Q: The target is an acylphosphatase from the Terrabacteria group: MTGLTRIHAVVTGRVQGVGFRWATLETAERLGLAGWVRNRADGSVELEAQGSPAALDQLRAFLAEGPSWARVDGVAVEERAVREGDAGFTVR

The starting design is a 67-residue minibinder: QTPEDMDVVHRVYREVMRRANELAAAGRLPTARAGLEELDALVDLVARGNAVALTREARALLDRLNQ

Predicted starting complex, target first:
């Protein structure tokens, strides 16, 4: 039983400078996801997350809204290959 | 990233968000926005694993927001 999926997501909008990476880190840790989040130079927030499909569905729901001070204009999601042994969630 | 470091991370985030919302409700929106920008930048200290600097800078930020 594998049960794991990995996604790559790019969040666009007014999403930097509003604690988005903090909120993503807290959410991913609560959901038991492995991966990372970072700010991109173009103003977007980029992340990869790996875990159960159910946990990733909850993460995607969070990304669509963001923390209360964010305005999320879009979330582009692509599936990626699972990384064996990936654990923990970090900020890059 | 030790469990103690993650406790600091979560506490800092929650305390700053709470205070920023209070400031905004009190009509001090520029102060609230500045605090959120500082909080956002502090996450870079989490990325570098510098718990001492994070604690120091978070305390300074909260002191400023509580004035």
């Amino acid at each position: 039983m594998t049960g794991l999926t990995r996604i790559h997501a790019v969040v666009t909008g007014r999403v930097q400078g509003v604690g988005f990476r903090w909120a993503t880190l807290e959410t991913a840790e609560r959901l038991g996801l492995a991966g990372w989040v970072r700010n991109r130079a173009d103003g977007s927030v980029e992340l990869e997350a790996q875990g159960s499909p159910a946990a990733l569905d909850q993460l995607r729901a969070f990304l669509a809204e963001g923390p209360s001070w964010a305005r999320v204009d879009g979330v582009a999601v692509e599936e990626r290959a699972v990384r064996e042994g990936d654990a923990g969630f970090t900020v890059r | 990233q030790t469990p103690e470091d993650m406790d600091v991370v979560h506490r800092v985030y929650r305390e700053v968000m709470r205070r920023a919302n209070e400031l905004a409700a009190a009509g001090r929106l520029p102060t609230a926005r500045a605090g959120l920008e500082e909080l956002d930048a502090l996450v870079d200290l989490v990325a570098r694993g510098n718990a001492v600097a994070l604690t120091r800078e978070a305390r300074a930020l909260l002191d400023r927001l509580n004035q």

Where do they meet?

A: The target's site includes Phe20, Arg21, Trp22, Leu25, Glu26 and Glu29 in helical structure; Arg14, Asn39 and Val91 in strands; and Gly17, Val18, Gly19, Trp69 and Arg92 in loops. All structures and binding changes here are computed predictions, not measurements. Each mutant is made from and compared with the incumbent, the best design so far.

Q: In the binder's first helix, Asn21 hydrogen-bonds to target Trp69. What's the likely effect of asparagine 21 to phenylalanine?

A: Likely no real change, so the starting design stays. The ring lies against target Ser68 and Trp69, and this packing may just offset the lost hydrogen bond.

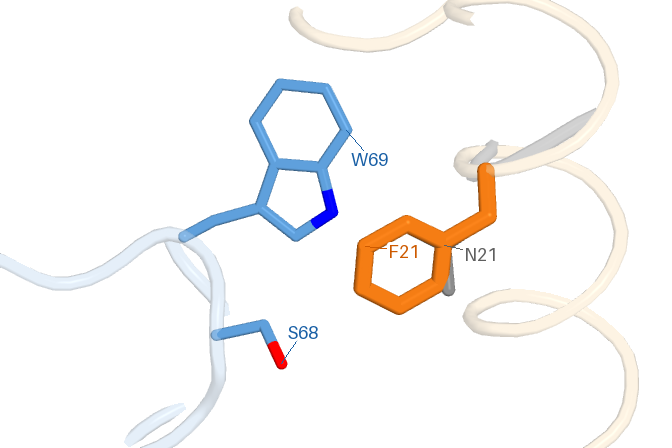
Asparagine 21 to phenylalanine, with the old side chain gray, the new one orange, and target Ser68 and Trp69 blue. Dashes in these pictures mark polar contacts in a single prediction; only those that persist from model to model count as bonds in the text.

Q: Binder Asp40, in the second helix, touches target Gly17 and Gly19 and hydrogen-bonds to their backbones. It also makes a salt bridge and a backbone hydrogen bond to target Arg21. Would aspartate 40 to lysine be expected to raise or lower binding?

A: Lower it, most likely, and by a lot. No reliable pose emerges. A long, positive side chain plausibly suits neither the glycine loop nor the nearby arginine.

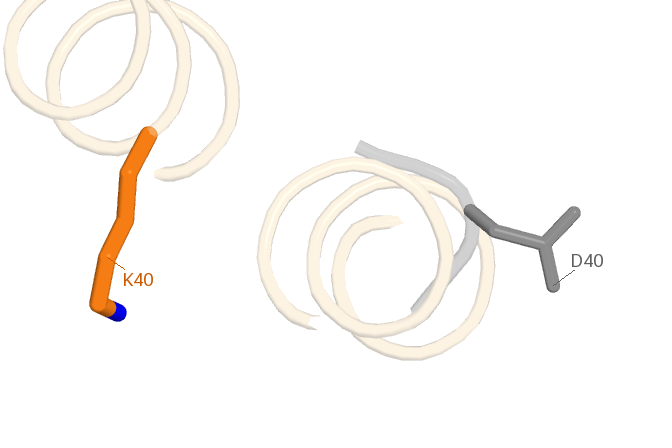
Aspartate 40 to lysine, with the old binder overlaid on the new pose and no target residue near enough to draw.

Q: His10, in the binder's first helix, rests against target Glu26 and Glu29. What's the verdict on histidine 10 to tyrosine?

A: Favourable: predicted binding improves, and this mutant becomes the incumbent. Tyrosine keeps both contacts, hydrogen-bonds to Glu29, and reaches target Trp22 and Leu25. Some neighbouring contacts shift, but the larger ring probably helps by spanning both the nonpolar and polar parts of the target helix.

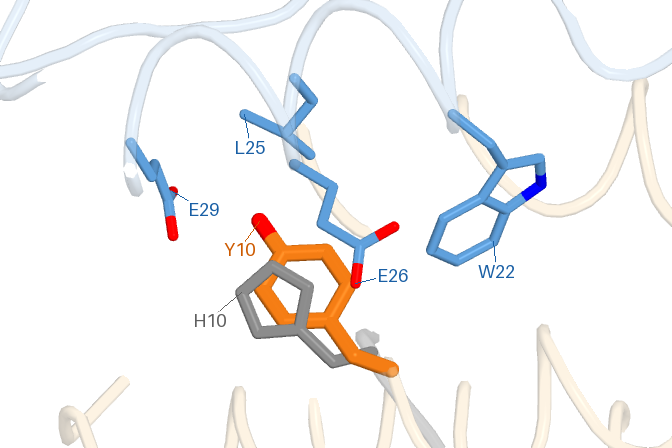
Histidine 10 to tyrosine, with target Trp22, Leu25, Glu26 and Glu29.

Q: Binder Val43, in the second helix, sits against target Arg21, Trp22 and Val91. Quick check on valine 43 to glutamate: gain, loss, or wash?

A: A large predicted loss, with no dependable pose. Despite the nearby arginine, burying a charge where valine makes nonpolar contacts is probably too costly.

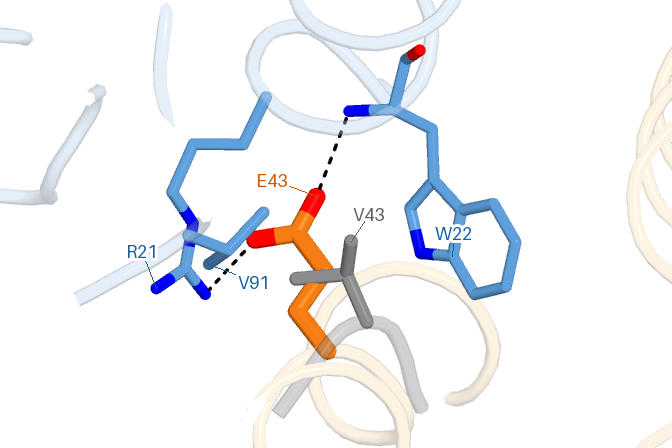
Valine 43 to glutamate, with target Arg21, Trp22 and Val91.

Q: A turn further along, binder Ala47 touches target Val91. What's the likely effect of alanine 47 to leucine?

A: A large loss in binding is predicted. Leucine reaches target Arg92 as well, and contacts appear elsewhere, but binder Tyr10 leaves target Trp22 and Leu25, and binder Asp40 loses its hydrogen bond to target Gly19. The extra bulk may push the binder out of position.

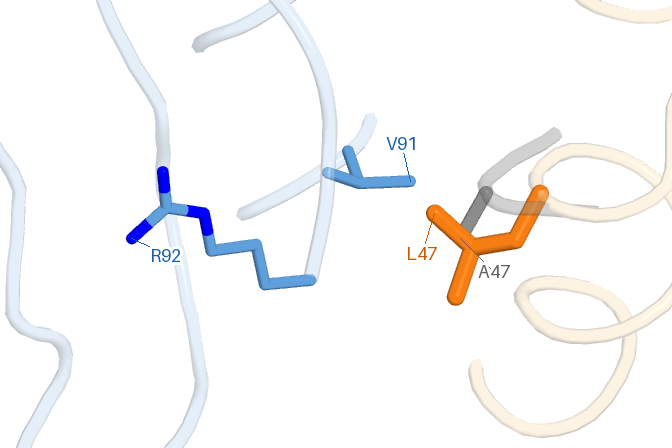
Alanine 47 to leucine, with target Val91 and Arg92.

Q: Val9, in the binder's first helix, contacts target Trp22. Relative to the incumbent, would valine 9 to alanine be expected to raise or lower binding?

A: Raise it, most likely, so this mutation is carried forward with Tyr10. Alanine still touches Trp22, while binder Val46 leaves that ring and replaces binder Ala47 against target Val91. A smaller side chain may let the helices settle better, though the contacts offer no clear explanation.

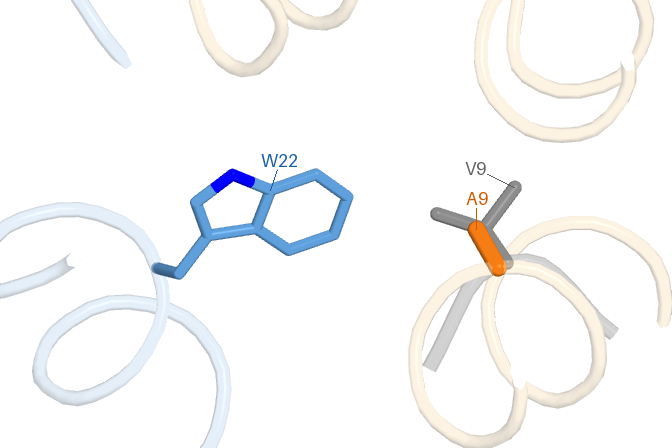
Valine 9 to alanine, with target Trp22.

Q: Binder Tyr13, in the same helix, also lies against target Trp22. What's the verdict on tyrosine 13 to leucine?

A: Unfavourable, with much weaker predicted binding. Leucine still meets Trp22, but that residue loses its contact with binder Ala9 and its hydrogen bond to the backbone of binder Leu39. Binder Tyr10 also leaves target Glu26. A branched side chain may support the tryptophan less well than a flat ring.

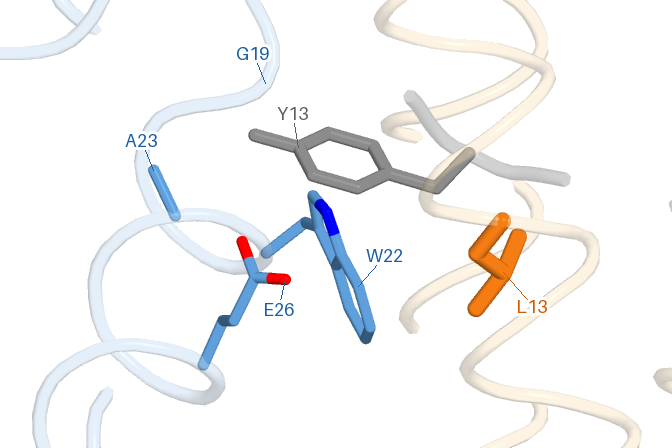
Tyrosine 13 to leucine, with target Gly19, Trp22, Ala23 and Glu26.

Q: Ala20, in the binder's first helix, only grazes target Trp69. Alanine 20 to isoleucine: gain, loss, or wash?

A: A predicted gain, making this the incumbent. Isoleucine packs against Trp69, and binder Leu36 picks up target Val18, although binder Leu39 lets go of target Trp22, among other shifts. Covering more of Trp69 with nonpolar surface is the likely benefit.

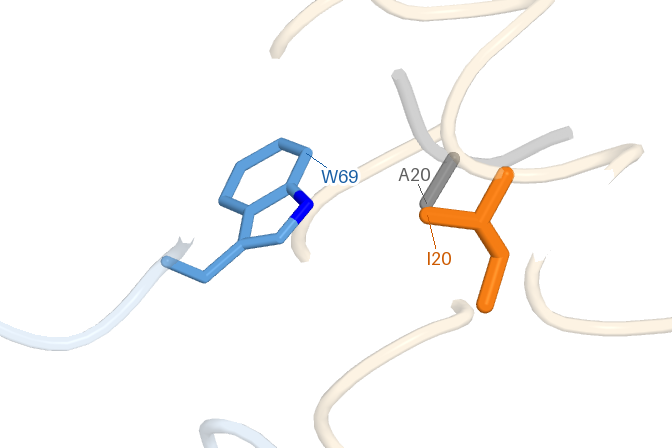
Alanine 20 to isoleucine, with target Trp69.

Q: Binder Asp40 still bonds to the backbones of target Gly17 and Gly19 and pairs with target Arg21. What's the likely effect of aspartate 40 to glutamine?

A: A loss in predicted binding. Glutamine lies along target Gly17, Val18 and Gly19 and keeps the hydrogen bonds to Gly19 and Arg21, but the Gly17 bond and the salt bridge go. The longer, neutral side chain seems a poorer match for this loop.

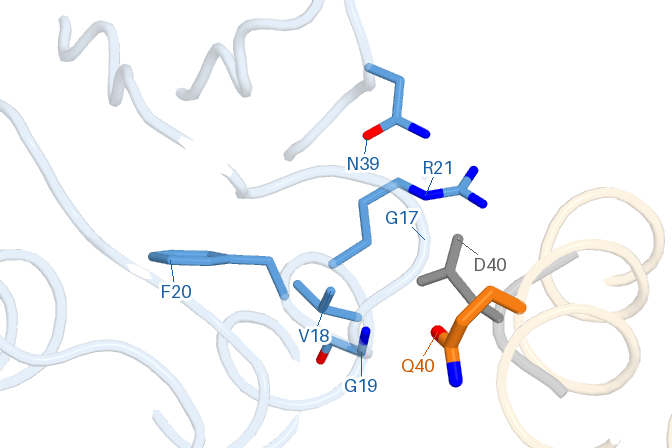
Aspartate 40 to glutamine, with target Gly17 through Arg21 and Asn39.

Q: Binder Ala47 now touches both Val91 and Arg92 of the target. Would alanine 47 to phenylalanine be expected to raise or lower binding?

A: Lower it sharply, most likely. The ring touches the same two residues, while binder Tyr10 loses target Leu25. As with leucine, bulk here seems to disturb packing elsewhere, though the contact changes are small for such a drop.

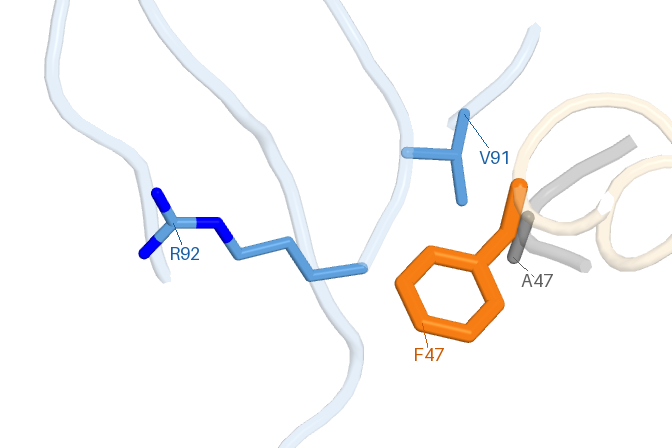
Alanine 47 to phenylalanine, with target Val91 and Arg92.

Q: Binder Tyr10 currently lies across target Trp22, Leu25 and Glu26. What's the verdict on tyrosine 10 to lysine?

A: Neutral. Predicted binding is about the same, and tyrosine stays. Lysine keeps the Trp22 contact and forms a salt bridge with target Glu29, which may compensate for the reduced packing.

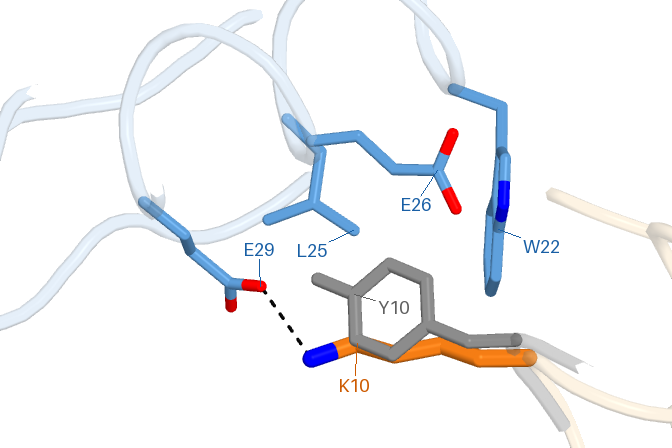
Tyrosine 10 to lysine, with target Trp22, Leu25, Glu26 and Glu29.

Q: Binder Tyr13 still rests on target Trp22. Quick check on tyrosine 13 to histidine: gain, loss, or wash?

A: A predicted wash, so the incumbent stands. Histidine both touches and hydrogen-bonds to Trp22. Set beside the leucine mutant, this suggests that a flat aromatic ring matters more here than hydrophobicity.

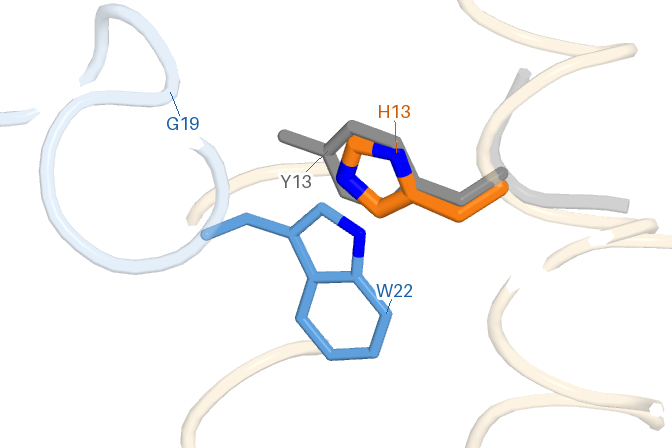
Tyrosine 13 to histidine, with target Gly19 and Trp22.

Q: Back at binder Asp40, which links the target's glycine loop and Arg21, what's the likely effect of aspartate 40 to glutamate?

A: A large predicted loss in binding. Glutamate keeps the salt bridge and the hydrogen bonds to target Gly19 and Arg21, and touches more of the loop, but loses the bond to target Gly17. Charge alone seems insufficient, and the extra carbon probably spoils the fit. The contacts don't explain why it fares worse than glutamine.

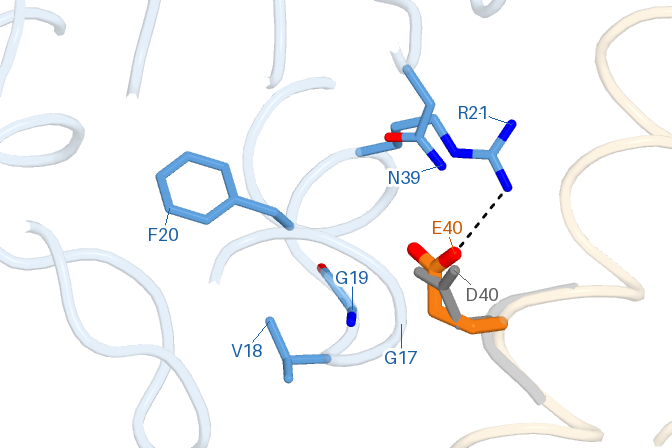
Aspartate 40 to glutamate, with target Gly17 through Arg21 and Asn39.

Q: Glu37, in the binder's second helix, just brushes target Gly17. Would glutamate 37 to threonine be expected to raise or lower binding?

A: Neither; it is predicted to leave binding about the same, and it isn't kept. Threonine hardly reaches Gly17 either, so there is probably little to gain or lose.

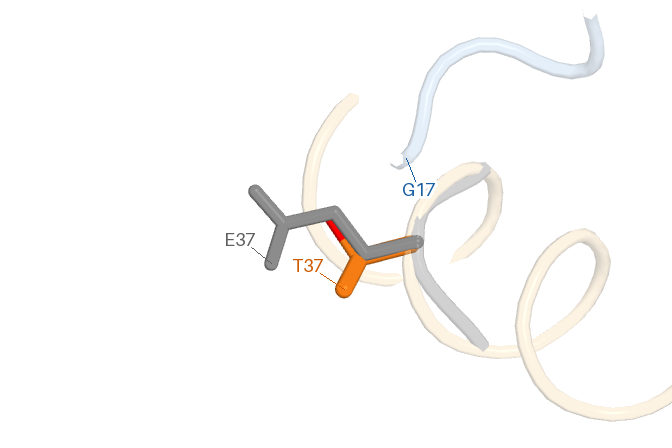
Glutamate 37 to threonine, with target Gly17.

Q: Binder Asp40 has polar contacts with target Gly17, Gly19 and Arg21. What's the verdict on aspartate 40 to leucine?

A: Unfavourable, with far weaker predicted binding and no trustworthy pose. Leucine branches like aspartate, but its side chain can form neither hydrogen bonds nor a salt bridge, presumably leaving those target groups unpartnered.

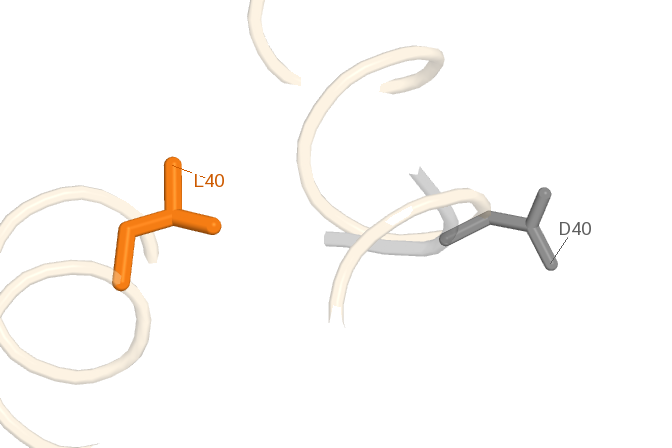
Aspartate 40 to leucine, with the old binder overlaid on the new pose and no target residue near enough to draw.

Q: Binder Glu37 remains at the fringe of target Gly17. Glutamate 37 to leucine: gain, loss, or wash?

A: A predicted wash, leaving the incumbent in place. Leucine does settle against Gly17, but touching so small a residue probably adds little.

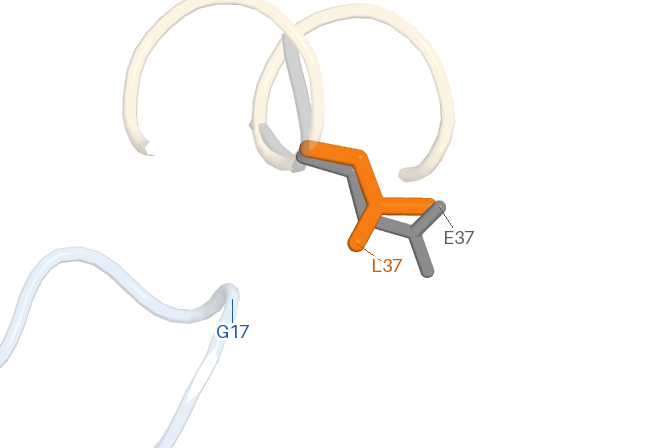
Glutamate 37 to leucine, with target Gly17.

Q: Which design is best overall?

A: The one combining histidine 10 to tyrosine, valine 9 to alanine and alanine 20 to isoleucine. It is predicted to bind far better than the start, with a confidently modelled interface.

Its sequence is: QTPEDMDVAYRVYREVMRRINELAAAGRLPTARAGLEELDALVDLVARGNAVALTREARALLDRLNQ

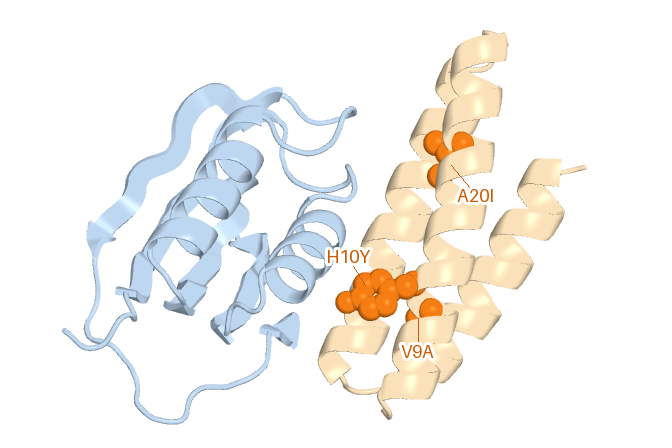
The final complex, with the target pale blue, the binder pale orange, and side chains that differ from the start as orange spheres.

Q: What does this target want from a binder?

A: The predictions favour a precise polar anchor and packing around two tryptophans. The anchor is binder Asp40, whose short acidic side chain meets target Gly17, Gly19 and Arg21. Binder Asp44 also pairs with that arginine, though no mutant tests it.

Around target Trp22, they favour a binder with small alanine at 9, tyrosine or histidine at 13, and nonpolar valine at 43. Position 10 suits tyrosine spanning the target helix, or lysine pairing with target Glu29. Around target Trp69, they favour isoleucine over alanine at binder position 20, alongside binder Ala24, Leu29, Ala32 and Leu36. Binder positions 21 and 37 tolerate the mutations tried, without benefit.

The predictions argue against lengthening, neutralizing or reversing the charge of the side chain at binder position 40, against leucine at 13 or glutamate at 43, and against bulky replacements for alanine at 47.